# Editing a minibinder against a PTS EIIA type-2 domain

The target was a PTS EIIA type-2 domain-containing protein from an unclassified Aerococcus.

Target sequence: MEDEQIIIDKQNIIFNSDANSTAEVIRELADTLFECGHITDIEKFMDSVFEREREIPTSIGNGIAIPHGKSDVVLTSKISLAVLKKPIVWDGSDDEVKYIFLLAIKDGDQGDNHLRTLANLASRLMDDEFVEMLKGATNINELSFQ

Starting binder sequence: QDRDRKDRKRRLRRRRRARFNILKKILRIFAVDFQRITENADEEDREKYEEEYREFQEEMLERLELLLEELEELKEKEEQ

All structures and binding outcomes here were computed predictions, and none was measured in an experiment.

## Helix 1 and the target surface around R52 and I60

Round 1 made the edits R36->I/R63->L. Binder R36, on helix 1, formed a salt bridge with target E55 while lying against the like-charged R52; binder R63, on helix 2, hydrogen-bonded to target S123. Predicted binding was about the same, so the starting design remained the template, the best design so far. Both new side chains only grazed the target. Relief from charge repulsion may have offset the lost polar contacts.

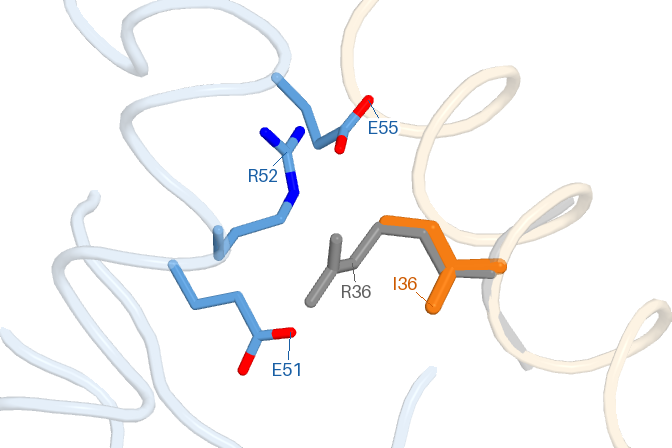
R36->I beside target E51, R52 and E55, with the old side chain in gray, the new one in orange and target residues in blue. Dashes in these pictures mark polar contacts in a single prediction; the text goes by what most predictions agree on, which may be fewer bonds.

Round 2 tried K25->E/I29->V. Binder K25 lay against target I60 and paired with D95, while binder I29 rested on target T58 and I66. The variant was a poorer predicted binder and was set aside. The contacts with target D95 and I66 both disappeared. An acid facing an aspartate and a valine with too little reach were both plausible causes.

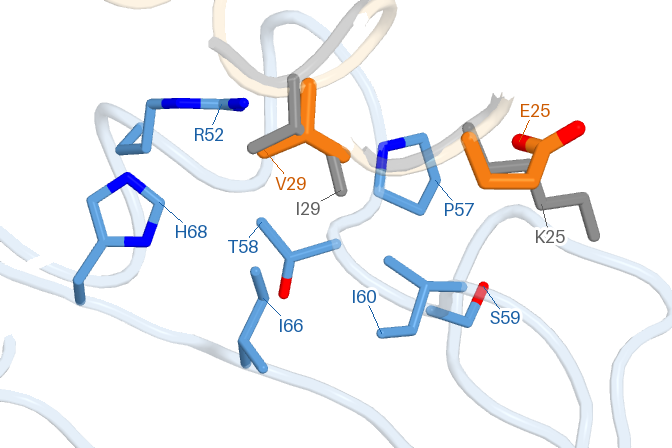
K25->E/I29->V with target residues including T58, I60 and I66.

In round 3 the edits were R19->M/I22->V. Binder R19 bonded to the backbone of target M126 and paired with D128; binder I22 covered target loop residues I60, G61 and N62. This gave a better predicted binder, which became the template. The methionine lay against target M126, and the valine kept I60 and G61. Nonpolar packing may have suited this patch, though the contacts, mostly losses, did not clearly explain the gain.

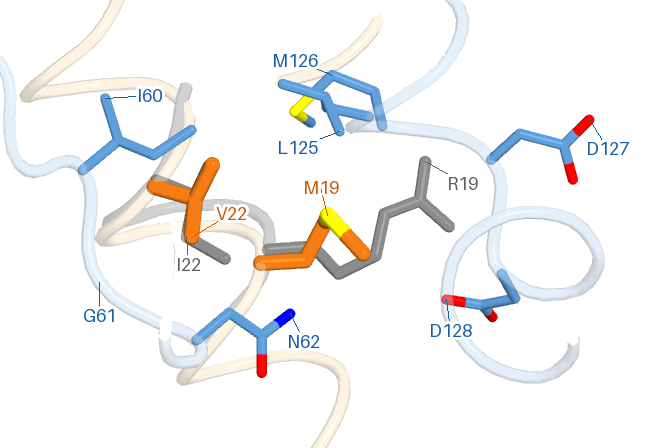
R19->M/I22->V with target I60 to N62 and L125 to D128.

Round 4 introduced K25->I/F30->W. Binder K25 still paired with target D95, and binder F30 sat on target helix residues L115, L118 and A119. The result was a poorer predicted binder, so the template stood. Isoleucine kept target I60 but gave up the salt bridge, and tryptophan lost target A119. Either the missing charge or an oversized ring could have been responsible.

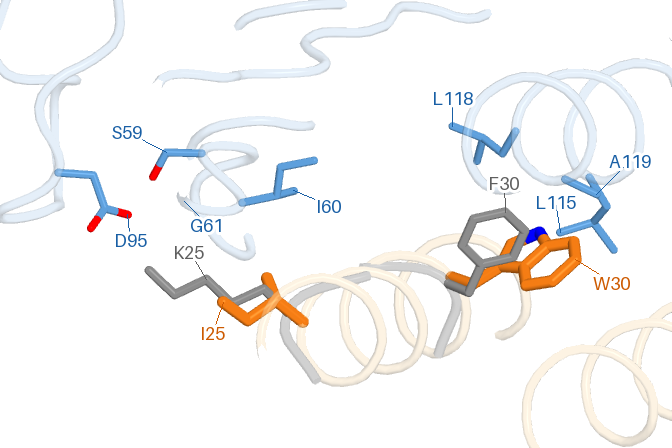
K25->I/F30->W with target residues including I60, D95, L115, L118 and A119.

Round 5 combined I26->Y/I29->D/F30->Y/I37->H. The old binder residues formed a hydrophobic stripe along helix 1, meeting target I60, A122 and M126 at one end, T58, I66, L118 and A119 midway, and H114 and L115 at the other end. The variant was a far poorer predicted binder and was discarded. It could not be placed reliably on the target, so its contacts were unknown. Charge and bulky polar rings probably disrupted a largely nonpolar fit, but no single edit could be blamed.

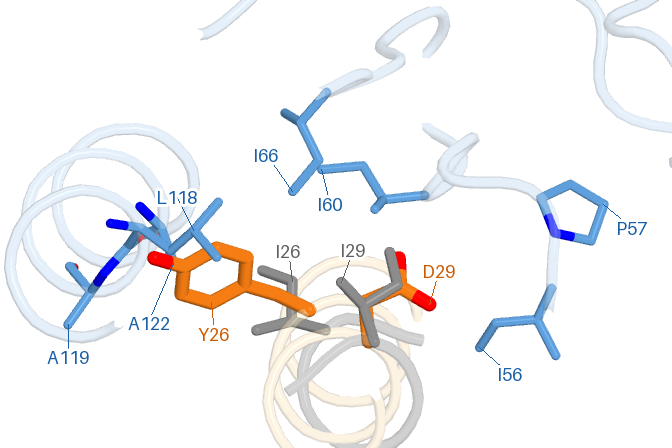
I26->Y/I29->D, with the variant laid onto the template's pose, near target I60, I66, L118 and A122.

## Helix 2 and the rim of the interface

Round 6 tested R28->M/E52->L. Binder R28 only brushed target I56, and binder E52 was similarly loose against target D112 and L115. Neither a better nor a poorer predicted binder emerged, and the template was kept. Methionine stayed at the margin, while leucine settled against target D112 and R116. Closer contact may have earned little because it put a nonpolar group among charged ones.

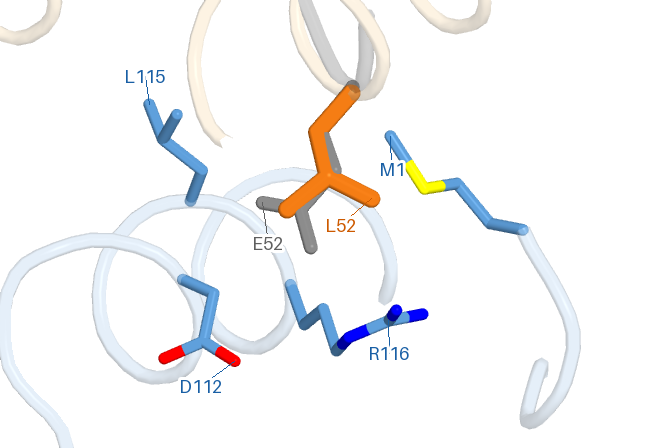
E52->L with target M1, D112, L115 and R116.

Round 7 brought R15->M/K25->R/Y49->L/F56->I. On helix 1, binder R15 paired with target E132, and binder K25 with target D95. On helix 2, binder Y49 skimmed target D112 and L115, and binder F56 touched target M1 and A119. The combination was a better predicted binder, and all four edits entered the template.

Binder R25 kept the salt bridge and added a hydrogen bond to the backbone of target S59. The methionine lay along target D128 and E132, the leucine met target G111, and the isoleucine fitted against target L115, R116 and A119. Binder M60 also reached target A119. Arginine's extra hydrogen-bond donors and a closer seating of helix 2 may both have helped, but their shares could not be separated.

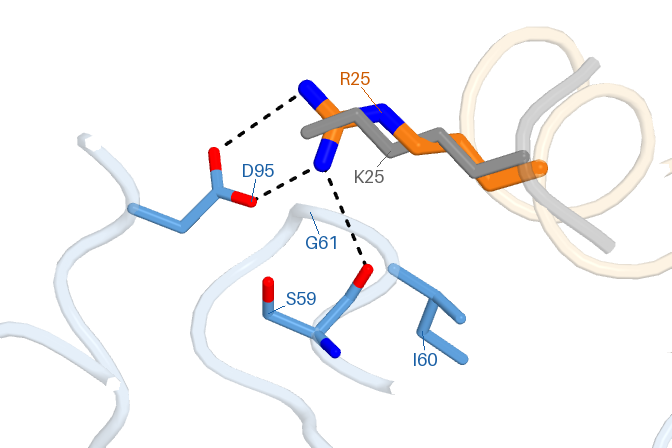
K25->R with target S59, I60, G61 and D95.

## Polar contacts beside the hydrophobic stripe

Round 8 made R16->K/D33->L. Binder R16 paired with target D128. Binder D33 formed a salt bridge with target R52 and hydrogen bonds with H68 and H114. This was a poorer predicted binder and was not carried forward. Lysine preserved its salt bridge, whereas leucine touched target R52, H114 and L115 without any polar bonds. The likelier cause was therefore the loss of a carboxylate well matched to a site of arginine and histidines.

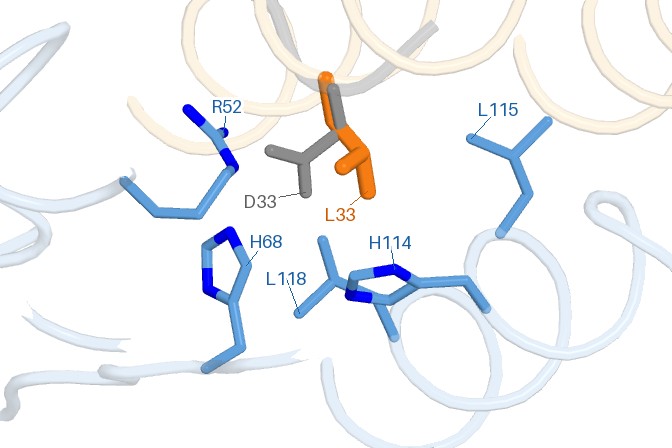
D33->L with target R52, H68, H114, L115 and L118.

The edits in round 9 were I29->Y/R36->Q. Binder I29 was nestled against target T58 and I66, and binder R36 paired with target E55. The template remained the better predicted binder. Tyrosine spread along the target loop and hydrogen-bonded to the backbone of P57 and S59, but left I66; glutamine hardly reached the target. The added bonds apparently did not repay the lost nonpolar contact, the lost salt bridge, or both.

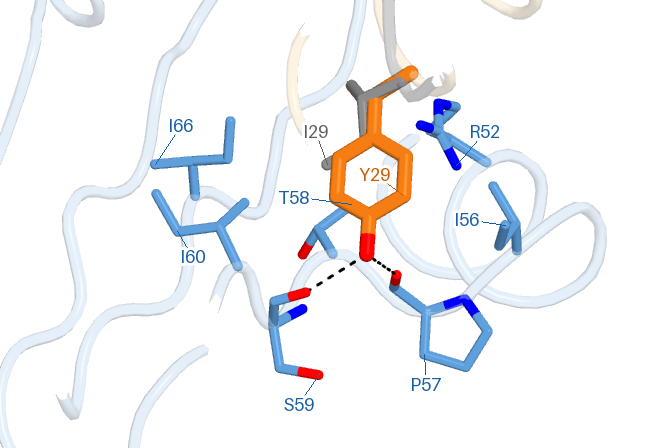
I29->Y with target R52, I56 to I60, and I66.

Round 10 tried M19->Q/E72->K. Binder M19 rested on target M126 and D128, while binder E72 had no lasting contact. Predicted binding was essentially unchanged, and so the template stayed. Glutamine still lay against target M126 and hydrogen-bonded to its backbone and to D128; the lysine remained off the interface. Position 19 seemed to accept a polar side chain of similar length that could find bonding partners.

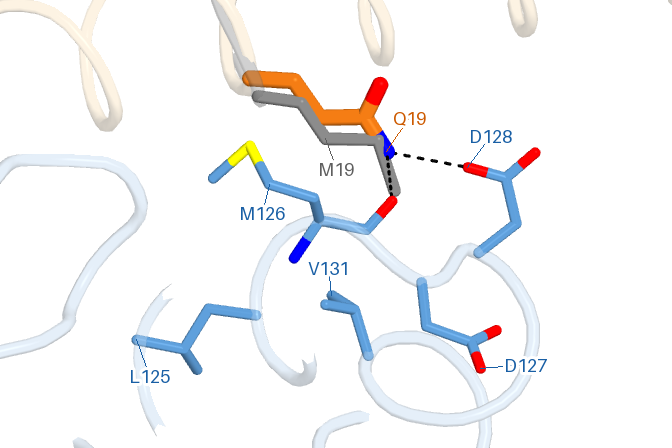
M19->Q with target L125 to D128 and V131.

Round 11 introduced D45->L/E59->L. Binder D45 had no consistent partner on the target, and binder E59 paired with target R116. The variant was a comparable predicted binder and was not adopted. Binder L45 reached target Q110, while binder L59 fell out of contact. A gain at one site may have balanced a loss at the other.

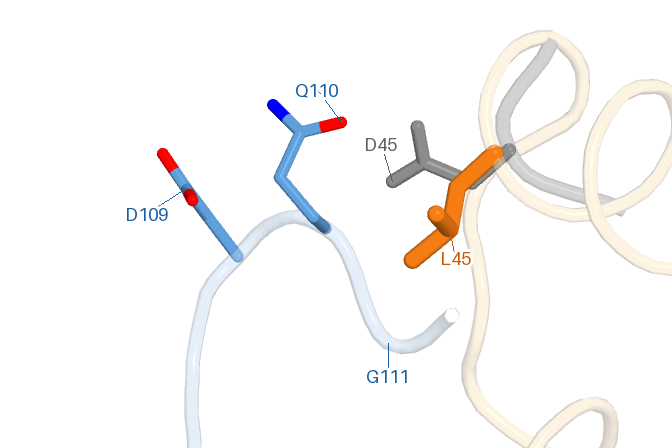
D45->L with target D109, Q110 and G111.

In round 12 came R36->W/I37->V. Binder R36 lay against target R52 and paired with E55, and binder I37 leaned on target H114 and L115. A poorer predicted binder resulted, leaving the template in place. Tryptophan touched target E51 and E55, and valine kept isoleucine's partners. A neutral ring may have suited these acids less well, or valine may have filled its space less fully. Since round 1 had removed R36 without a net cost, the salt bridge alone was an uncertain explanation.

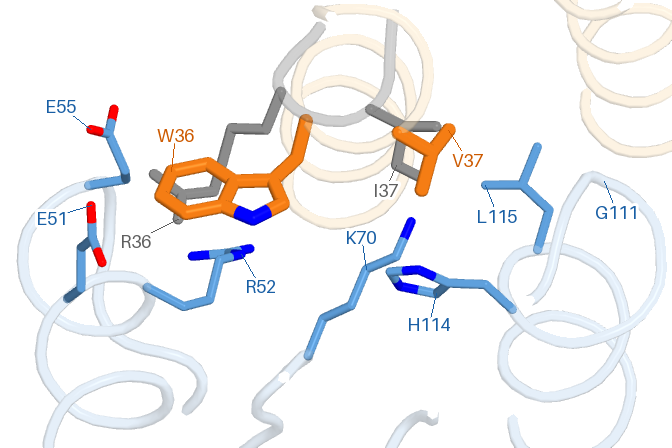
R36->W/I37->V with target residues including E51, R52, E55, H114 and L115.

## Along the target helix from G111 to M126

Round 13 combined R36->A/A41->G/I56->V/M60->R. Binder R36 paired with target E55, and binder A41 sat in the connecting loop without steady target contact. Binder I56 covered target L115, R116 and A119, and binder M60 also met target A119. The variant was a far poorer predicted binder and was dropped. Neither alanine nor glycine engaged the target, and valine and arginine only skimmed the surface around target A119. Weaker helix 2 packing, a charge beside a nonpolar patch, the lost salt bridge and a looser loop could all have contributed.

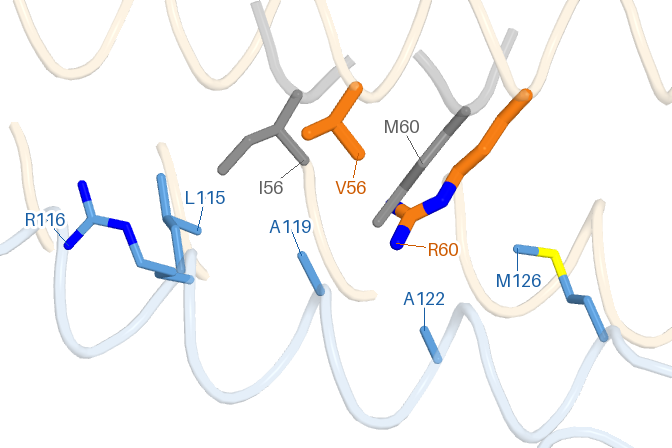
I56->V/M60->R with target L115, R116, A119, A122 and M126.

Round 14 tested E52->H/Y53->W. Binder E52 paired with target R116 while sitting near the like-charged D112, and binder Y53 grazed target L115. These edits made a poorer predicted binder and were not kept. Histidine hydrogen-bonded to target D112 but lost the salt bridge, tryptophan found no stable contact, and binder F30 came away from target L115. Leucine at position 52 had been tolerated in round 6, so the tryptophan or a shift in packing may have mattered more than the charge.

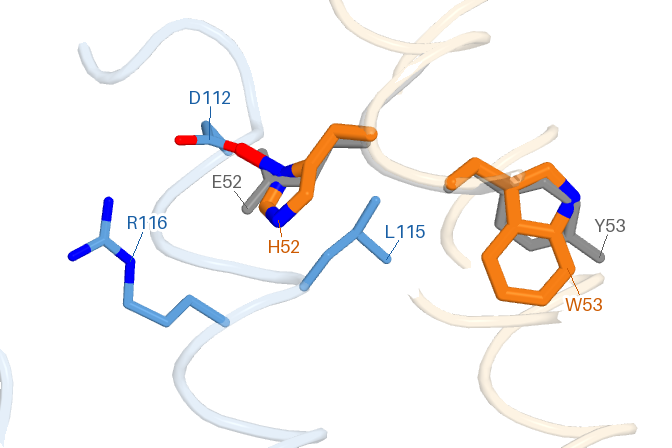
E52->H/Y53->W with target D112, L115 and R116.

Round 15 made R16->M/L49->M. Binder R16 paired with target D128, and binder L49 lay on target G111. The variant was a poorer predicted binder than the template, which was retained. Binder M49 still reached target G111, but binder M16 made no lasting contact. The missing salt bridge was the more likely cause, although the edits were not tested separately.

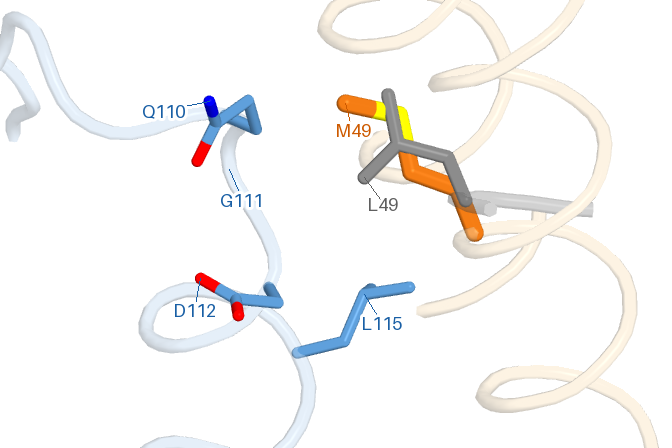
L49->M with target Q110, G111, D112 and L115.

Round 16 tried F30->I/M60->L. Binder F30 touched target L115 and L118, and binder M60 touched target A119. The pair yielded a better predicted binder and was carried into the template. Isoleucine kept only target L118, while leucine spanned target A119 and A122. Compact aliphatic side chains may have fitted this helix face more snugly, though neither edit could be credited alone.

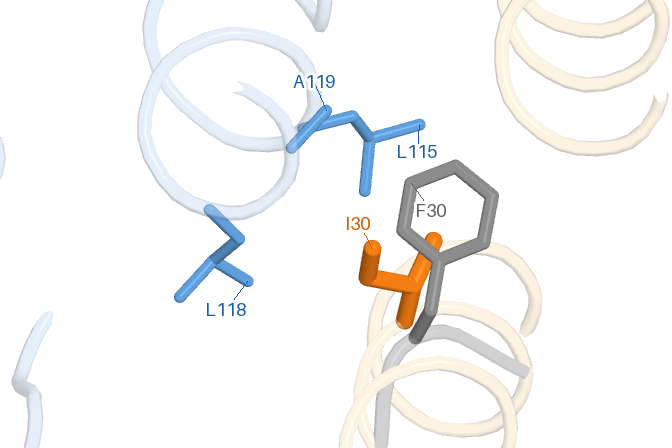
F30->I with target L115, L118 and A119.

Round 17 introduced R16->K/I37->L. Binder R16 paired with target D128, and binder I37 sat against target H114 and L115. Predicted binding stayed about level, and the template was unchanged. Lysine maintained the salt bridge, and leucine kept the old partners while also reaching target K70. Both edits probably preserved the chemistry that mattered at their positions.

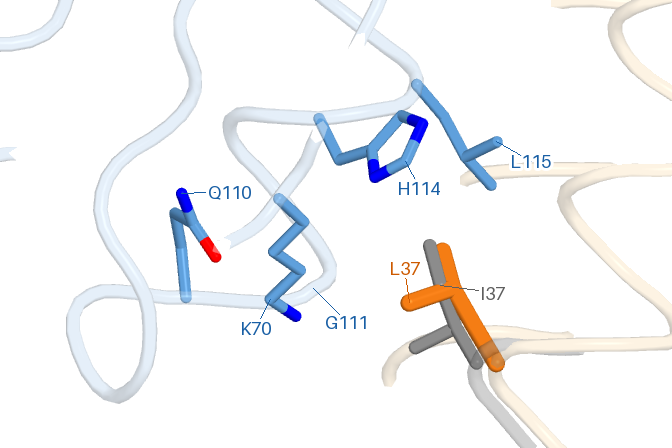
I37->L with target K70, Q110, G111, H114 and L115.

## The interface as a whole

The best design was the template from round 16, a far better predicted binder than the start, with a confidently modelled interface. It carried R15->M/R19->M/I22->V/K25->R/F30->I/Y49->L/F56->I/M60->L.

Final binder sequence: QDRDRKDRKRRLRRMRRAMFNVLKRILRIIAVDFQRITENADEEDREKLEEEYREIQEELLERLELLLEELEELKEKEEQ

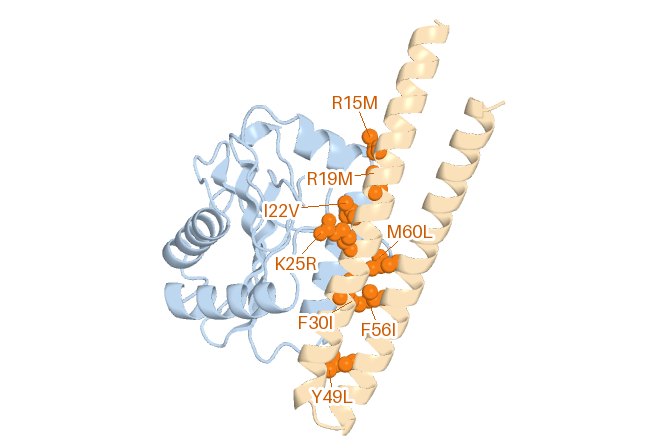
The final complex, with the target in pale blue, the binder in pale orange and side chains that differ from the start as orange spheres.

Because edits always came in groups, the preferences of single positions remained inferences. The predictions favored an aliphatic core. On helix 1, binder V22, I26 and I29 covered the target surface around I60 and I66, binder M19 and L23 met target M126, and binder I30 and I37 met target L118, H114 and L115. On helix 2, binder L49, I56 and L60 followed the target helix from G111 to A122.

Around that core, the predictions favored matched charges: aspartate at binder position 33 for target R52, H68 and H114, arginine at 25 for target D95 and the S59 backbone, and arginine or lysine at 16 for target D128. Arginine at binder position 36, facing target E55, was the safer choice on mixed evidence. The predictions tended to disfavor designs that removed these charges, shortened the aliphatic side chains at binder positions 29, 37 or 56, or put charged groups or larger aromatic rings into the hydrophobic core.